# Designing a minibinder around an arginine

An arginine sits on a strand of our target, a putative structural protein, offering a positive charge and a long side chain to pack against. The site around it mixes strands and loops.

Target sequence: MAVIRLDKIAGVHLESVVHTAEMKNGYFVQLGALVAGETELYEVKVPAVDADLKKEFVLVSAPEVMVDPRKAGLKHFVIEAGTTARAYHLVKGDVITLTEDLIDGTPVKNQFVVPQAGSMKLEASADGGSVEVSLVLEVVRETTLGYDNTKAFQLRVIKA

Starting minibinder, 63 residues: GEYYYEDYTIREMNRAFREAKERYPNADYYIVEYYEGDYEVLVATVEEDGEPPLILHFRRRHR

Computed backbone of the complex, before any changes:
Amino acid sequence: MAVIRLDKIAGVHLESVVHTAEMKNGYFVQLGALVAGETELYEVKVPAVDADLKKEFVLVSAPEVMVDPRKAGLKHFVIEAGTTARAYHLVKGDVITLTEDLIDGTPVKNQFVVPQAGSMKLEASADGGSVEVSLVLEVVRETTLGYDNTKAFQLRVIKA
Amino acid sequence: GEYYYEDYTIREMNRAFREAKERYPNADYYIVEYYEGDYEVLVATVEEDGEPPLILHFRRRHR
């Protein structure tokens, strides 16, 4: 189950995005072209190669919770292809929590997670990346999220 | 104070947050998001030590 929490953020700067494939909250993507006929909706771009990792990332977030009690607590929430979502610019000092399935590899306290080419998921990095990246988060601690106590990691933005 | 924004654009939402930042430069932001019928809702609580909180309510039809 992919769950995120915005633990502490120092401001809010949002985008509206859409992708031709399914997304999950907690994915990190880049802004592509403005959608034809739109003034503020951008196509998602997934970095294809390491050189793309220098461009800014935004954090995908759409509401996961339905007010309808019959649908409350859906475990398998995804953002369907072609559905708009909000996305957040993060700044140094922001703190978020992501469930373990949103990060490739095994995050370690006081090490890092970074974006990767070919994926919308962050990946664990012992040294903060072997390539130049625009976004680095430090692993603050292991914790849990959601009613199932899914393993999660609290992350602090140290470069953005 | 509480402020309500309906049928907003992203530019209008970002302007509201820029104004909140100008008013409370050291604030923390606490975000709650949910669906209510066909509407997507975002509620931001803006807190700075020693100040009354600002609560911003954003609601628009989801695409």
């Amino acid at each position: 189950m992919a769950v995120i929490r915005l633990d502490k953020i120092a401001g809010v700067h949002l985008e509206s995005v859409v992708h031709t494939a399914e997304m999950k909250n907690g994915y990190f993507v880049q802004l592509g072209a403005l959608v034809a006929g739109e003034t503020e909706l951008y196509e998602v771009k997934v970095p294809a190669v390491d050189a793309d990792l220098k461009k800014e990332f935004v954090l995908v977030s759409a509401p996961e919770v339905m007010v309808d009690p019959r649908k409350a607590g859906l475990k398998h929430f995804v953002i369907e292809a072609g559905t708009t979502a909000r996305a957040y610019h993060l700044v140094k000092g922001d703190v978020i929590t992501l469930t373990e399935d949103l990060i490739d590899g095994t995050p370690v306290k006081n090490q890092f997670v970074v974006p990767q080419a070919g994926s919308m998921k962050l990946e664990a990095s012992a040294d903060g990346g072997s390539v130049e990246v625009s976004l680095v988060l430090e692993v603050v601690r292991e914790t849990t999220l959601g009613y199932d106590n899914t393993k999660a990691f609290q992350l602090r933005v140290i470069k953005a | 104070g509480e402020y309500y924004y309906e049928d907003y654009t992203i530019r209008e939402m970002n302007r509201a947050f820029r104004e909140a930042k100008e008013r409370y430069p050291n604030a923390d932001y606490y975000i709650v998001e949910y669906y209510e019928g066909d509407y997507e809702v975002l509620v931001a609580t803006v807190e700075e030590d020693g100040e009354p909180p600002l609560i911003l309510h954003f609601r628009r039809r989801h695409r």

That arginine is the target's R86. Every structure and binding effect described here is computed, not measured. Each round mutates the best design so far.

## Round 1

Q: Binder I10 touches target S16 and E40, and binder D28 forms a salt bridge with target K8. What does I10->N/D28->N do?

A: It is predicted to improve binding greatly, and both mutations stay. N10 hydrogen-bonds to S16, while N28 rests against K8 without the bridge. A polar partner may suit S16, though neither mutation is tested alone.

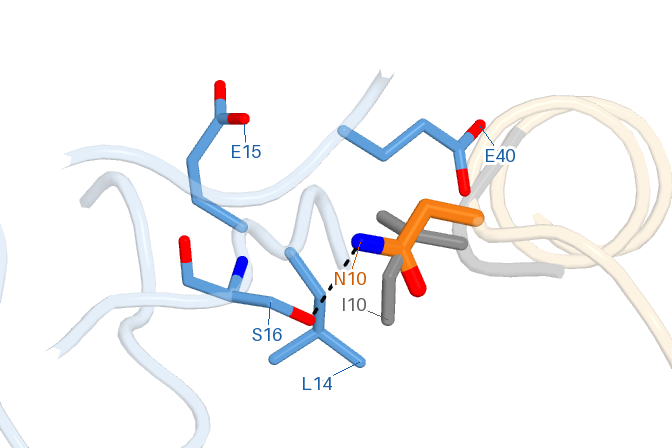
I10->N near target L14, E15, S16 and E40, with the old side chain gray, the new one orange and target residues blue. Each close-up shows one of several predicted models, with close polar atoms joined by dashes; the text counts only contacts that most of the models share.

## Round 2

Q: Binder N14 touches target H13 and hydrogen-bonds to the backbone of target L14, while binder Y30 grazes target D7. How does N14->V/Y30->N fare?

A: It is far inferior by the score and is dropped. No reliable pose emerges. Valine's side chain cannot hydrogen-bond, which may contribute.

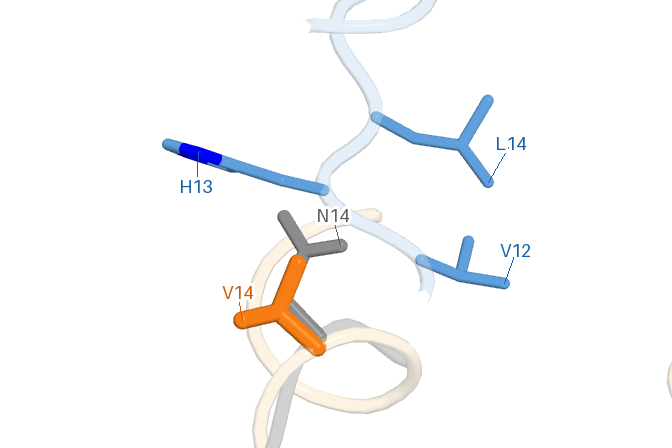
N14->V beside target V12, H13 and L14.

## Round 3

Q: Binder E33 salt-bridges to target R86 and hydrogen-bonds to target S61 and Y88. Binder L42 and R60 also lie by R86. What about E33->Q/L42->D/R60->E?

A: The calculation strongly disfavors it, and the binder's placement becomes uncertain. Acids added nearby apparently cannot make up for the original arrangement, which stays.

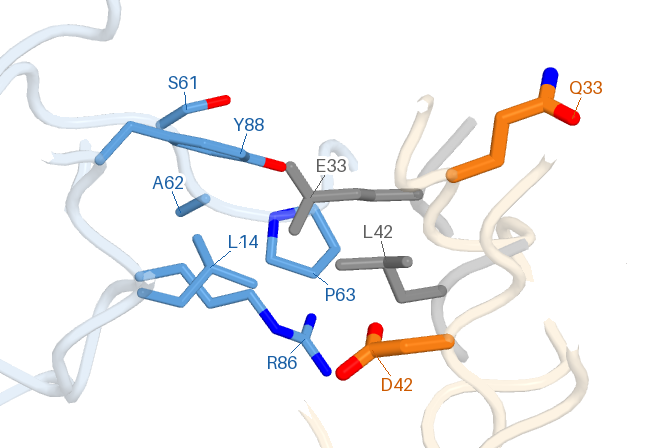
E33->Q/L42->D overlaid on the earlier pose, near target S61, R86 and Y88.

## Round 4

Q: Binder K21 hydrogen-bonds to the backbone of target A10, and binder N28 leans on target K8. What follows from K21->R/N28->E?

A: It is predicted to impair binding and is set aside. R21 keeps the hydrogen bond and E28 gains a salt bridge with K8, so the contacts do not explain the loss.

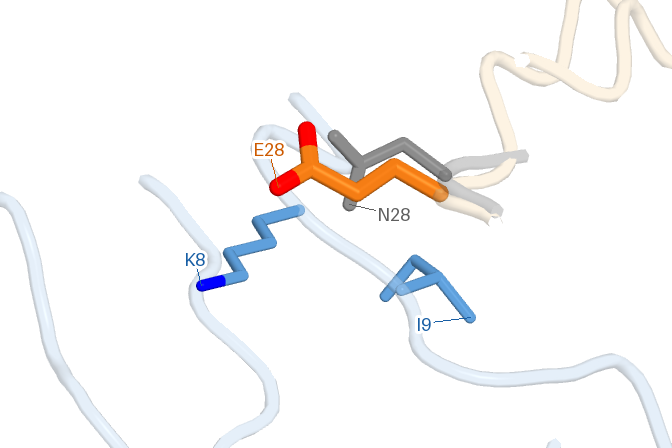
N28->E beside target K8 and I9.

## Round 5

Q: Binder Y29 lies along the target loop from I9 to V12, and binder I31 meets target L6. How does Y29->S/I31->V compare?

A: It is predicted to destabilize the complex greatly and is discarded. S29 keeps a backbone hydrogen bond to I9 but loses the packing, and V31 hardly reaches L6. This patch probably needs the bulk.

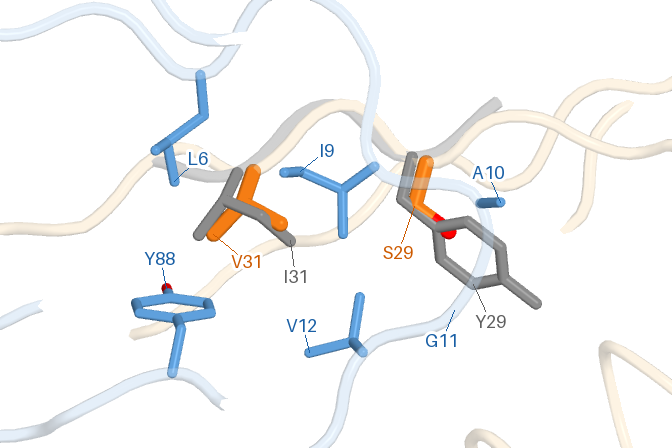
Y29->S/I31->V with target L6, I9 to V12, and Y88.

## Round 6

Q: Binder N14, Y29 and E33 contact the target's L14, I9 loop and R86, respectively. What happens with N14->L/Y29->W/E33->W?

A: The variant scores as far inferior and is not kept. With no trustworthy pose, lost polar bonds and crowding by tryptophan are only possible explanations.

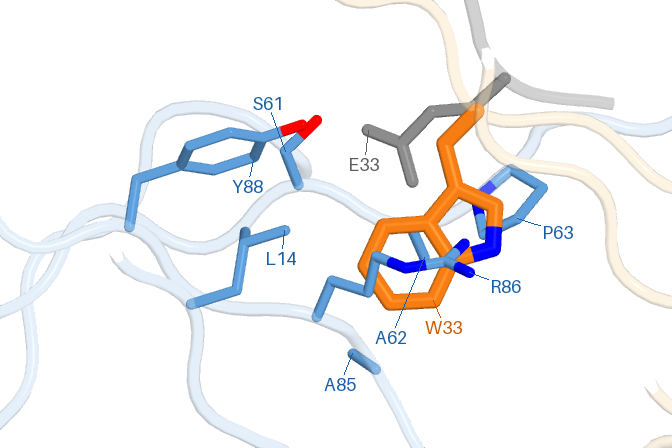
E33->W overlaid on the earlier pose, near target S61, P63, R86 and Y88.

## Round 7

Q: Binder Y30 brushes target D7, and binder R63 skims target E38, L41 and T84. Does Y30->E/R63->L matter?

A: It is strongly disfavored by the calculation and dropped. E30 has no lasting contact, and L63 just grazes T84. Such small contact changes leave the result unexplained.

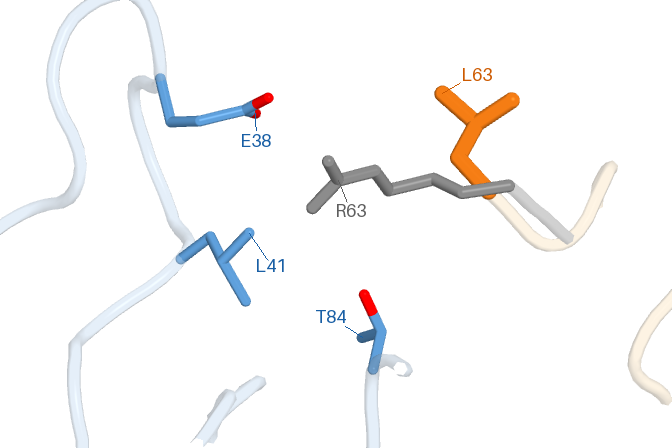
R63->L near target E38, L41 and T84.

## Round 8

Q: Binder F17 rests on target V12, and binder E33 bonds with target S61, R86 and Y88. What does F17->Y/E33->Y bring?

A: Predicted binding is badly impaired, so the old residues stay. The pose is unresolved, but replacing R86's charged partner with a large ring is a plausible cause.

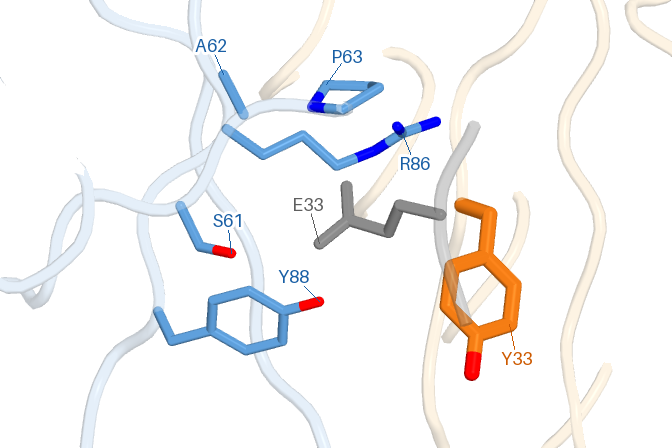
E33->Y overlaid on the earlier pose, among target S61, R86 and Y88.

## Round 9

Q: Binder N28, E33 and H62 meet target K8, R86 and T84, respectively. Where does N28->Q/E33->N/H62->N land?

A: It is far inferior by the score and is left behind, with no dependable pose. Asparagine may be too short, as well as uncharged, to stand in for E33.

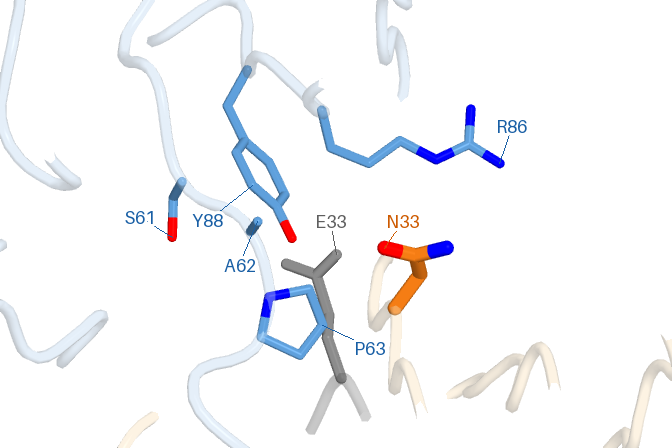
E33->N with target S61, P63, R86 and Y88.

## Round 10

Q: Binder N14 bonds to target L14, binder E33 pairs with target R86, and binder Y35 sits on target P63. What about N14->A/E33->M/Y35->D?

A: A large destabilization is predicted, and nothing carries forward. The model cannot place the binder confidently, perhaps because polar bonds and aromatic packing disappear together.

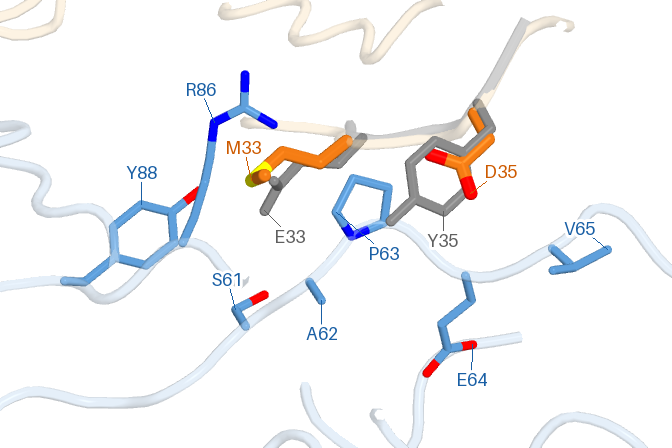
E33->M/Y35->D overlaid on the earlier pose, near target P63, V65, R86 and Y88.

## Round 11

Q: Binder Y8 hydrogen-bonds to target R86, while binder V32 and I55 make no persistent target contact. How does Y8->A/V32->N/I55->T fare?

A: The calculation favors it, making it the best design so far. None of the new residues holds the target, although binder N10 now nestles against target L14. The Y8 bond seems dispensable, but the source of the gain is unclear.

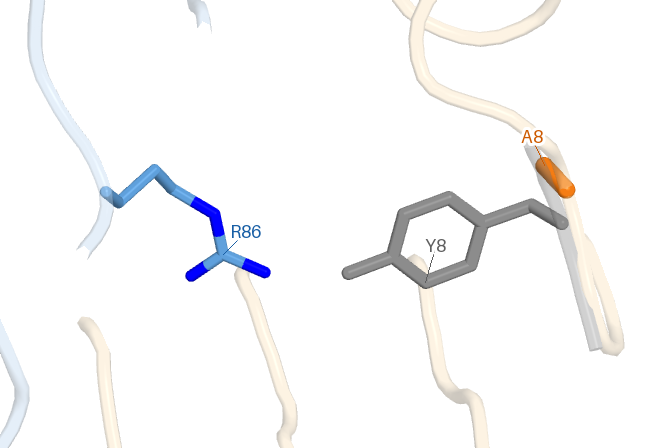
Y8->A beside target R86.

## Round 12

Q: Binder N10 contacts target L14, S16 and E40, binder N32 has no regular partner, and binder Y34 grazes target P63. What does N10->E/N32->I/Y34->I do?

A: It is predicted to impair binding severely and is rejected. E10 keeps the S16 bond and gains a salt bridge with target R86, but sits near the target's acidic E40. That repulsion may outweigh the bridge, though the isoleucines could also contribute.

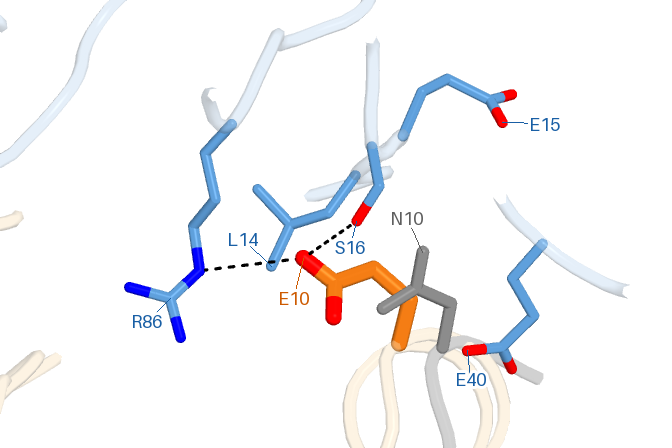
N10->E among target L14, E15, S16, E40 and R86.

## Round 13

Q: At the binder's tail, H62 now only brushes target T84, and R63 has no stable contact. What comes of H62->R/R63->Y?

A: It is superior by the score, and both mutations are kept. Y63 settles against target S16, E38, L41 and T84, while R62 skims target T83. Binder R60 also gains a hydrogen bond to S16. The ring's broad packing probably helps.

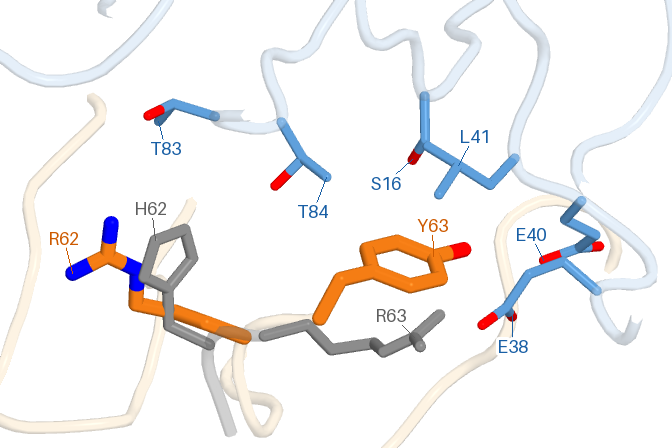
H62->R/R63->Y with target S16, E38, L41, T83 and T84.

## Round 14

Q: Binder D49 has no lasting target contact, while binder Y63 covers target S16, E38, L41 and T84. How does D49->G/Y63->R compare?

A: It is predicted to destabilize the complex and is dropped. R63 forms a salt bridge with E38, but the ring's packing and binder R60's bond to S16 vanish. Coverage seems worth more here than a charge pair.

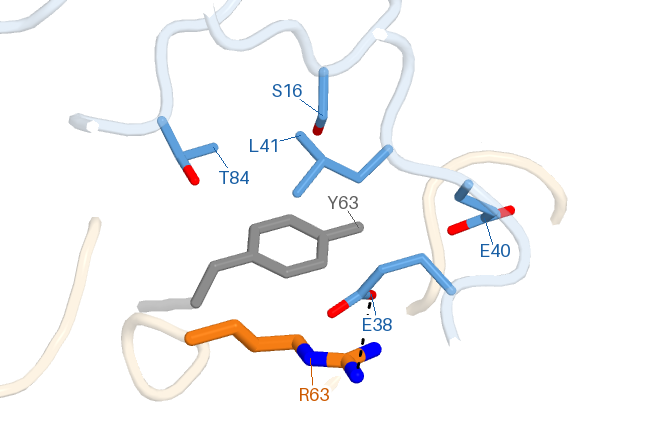
Y63->R near target S16, E38, L41 and T84.

## Round 15

Q: Binder K21 bonds to target A10, while binder E33 and L42 both engage target R86. What happens with K21->R/E33->D/L42->K?

A: The calculation disfavors it, so the design is unchanged. R21 scarcely reaches A10. D33 still bonds to target Y88 but loses the salt bridge, and K42, also bonding to Y88, puts positive charge beside R86. Poorer charge matching is a likely cause.

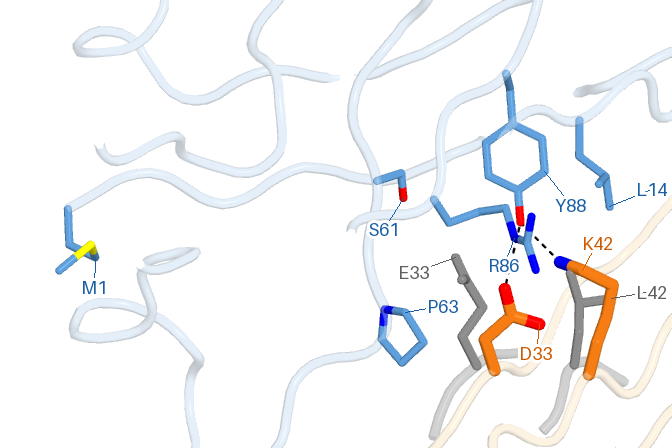
E33->D/L42->K with target L14, P63, R86 and Y88.

## Round 16

Q: Binder K21 holds the backbone of target A10, and binder Y63 lies across the patch around target L41. What does K21->E/Y63->L do?

A: It is inferior by the score and is not adopted. E21 bonds to the backbone of target V12 instead, and L63 packs only against target T84. Leucine probably covers too little surface, though E21 may share the blame.

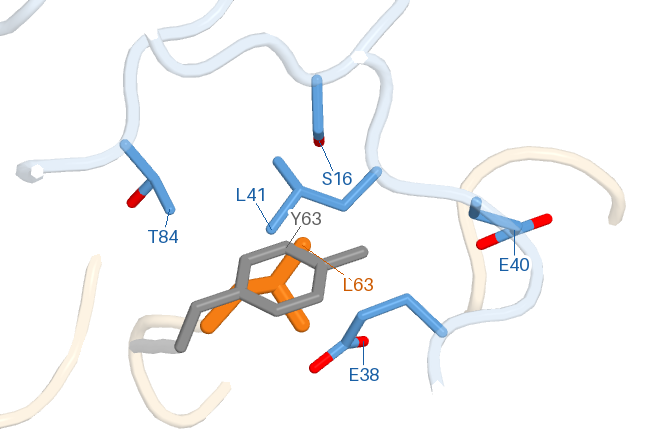
Y63->L near target S16, E38, L41 and T84.

## What this target wants

The best design overall comes from round 13 and is far superior to the start by the score. It carries Y8->A/I10->N/D28->N/V32->N/I55->T/H62->R/R63->Y.

Final sequence: GEYYYEDATNREMNRAFREAKERYPNANYYINEYYEGDYEVLVATVEEDGEPPLTLHFRRRRY

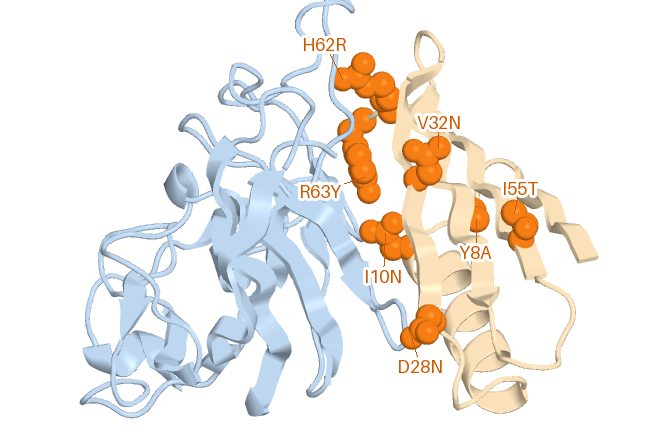
The final complex, with the target pale blue, the binder pale orange and side chains that differ from the start as orange spheres.

Because mutations come in groups, each preference is an inference. The predictions favor glutamate at binder position 33, with the reach and charge to engage target S61, R86 and Y88, and nonpolar binder L42 alongside. Every variant that replaces E33 is disfavored.

On the binder's helix, they favor neutral hydrogen bonders: N10 for target S16 and N14 for the backbone of target L14. Bulky binder residues F17, Y29 and I31 cover the target's L6 and I9 to V12, while tyrosine at binder position 63 spans the patch around target L41.

The predictions argue against shrinking those packing residues, placing acid near target E40 or adding positive charge beside target R86. A new salt bridge is no guarantee either: variants that gain one with target K8, E38 or R86 are still inferior by the score.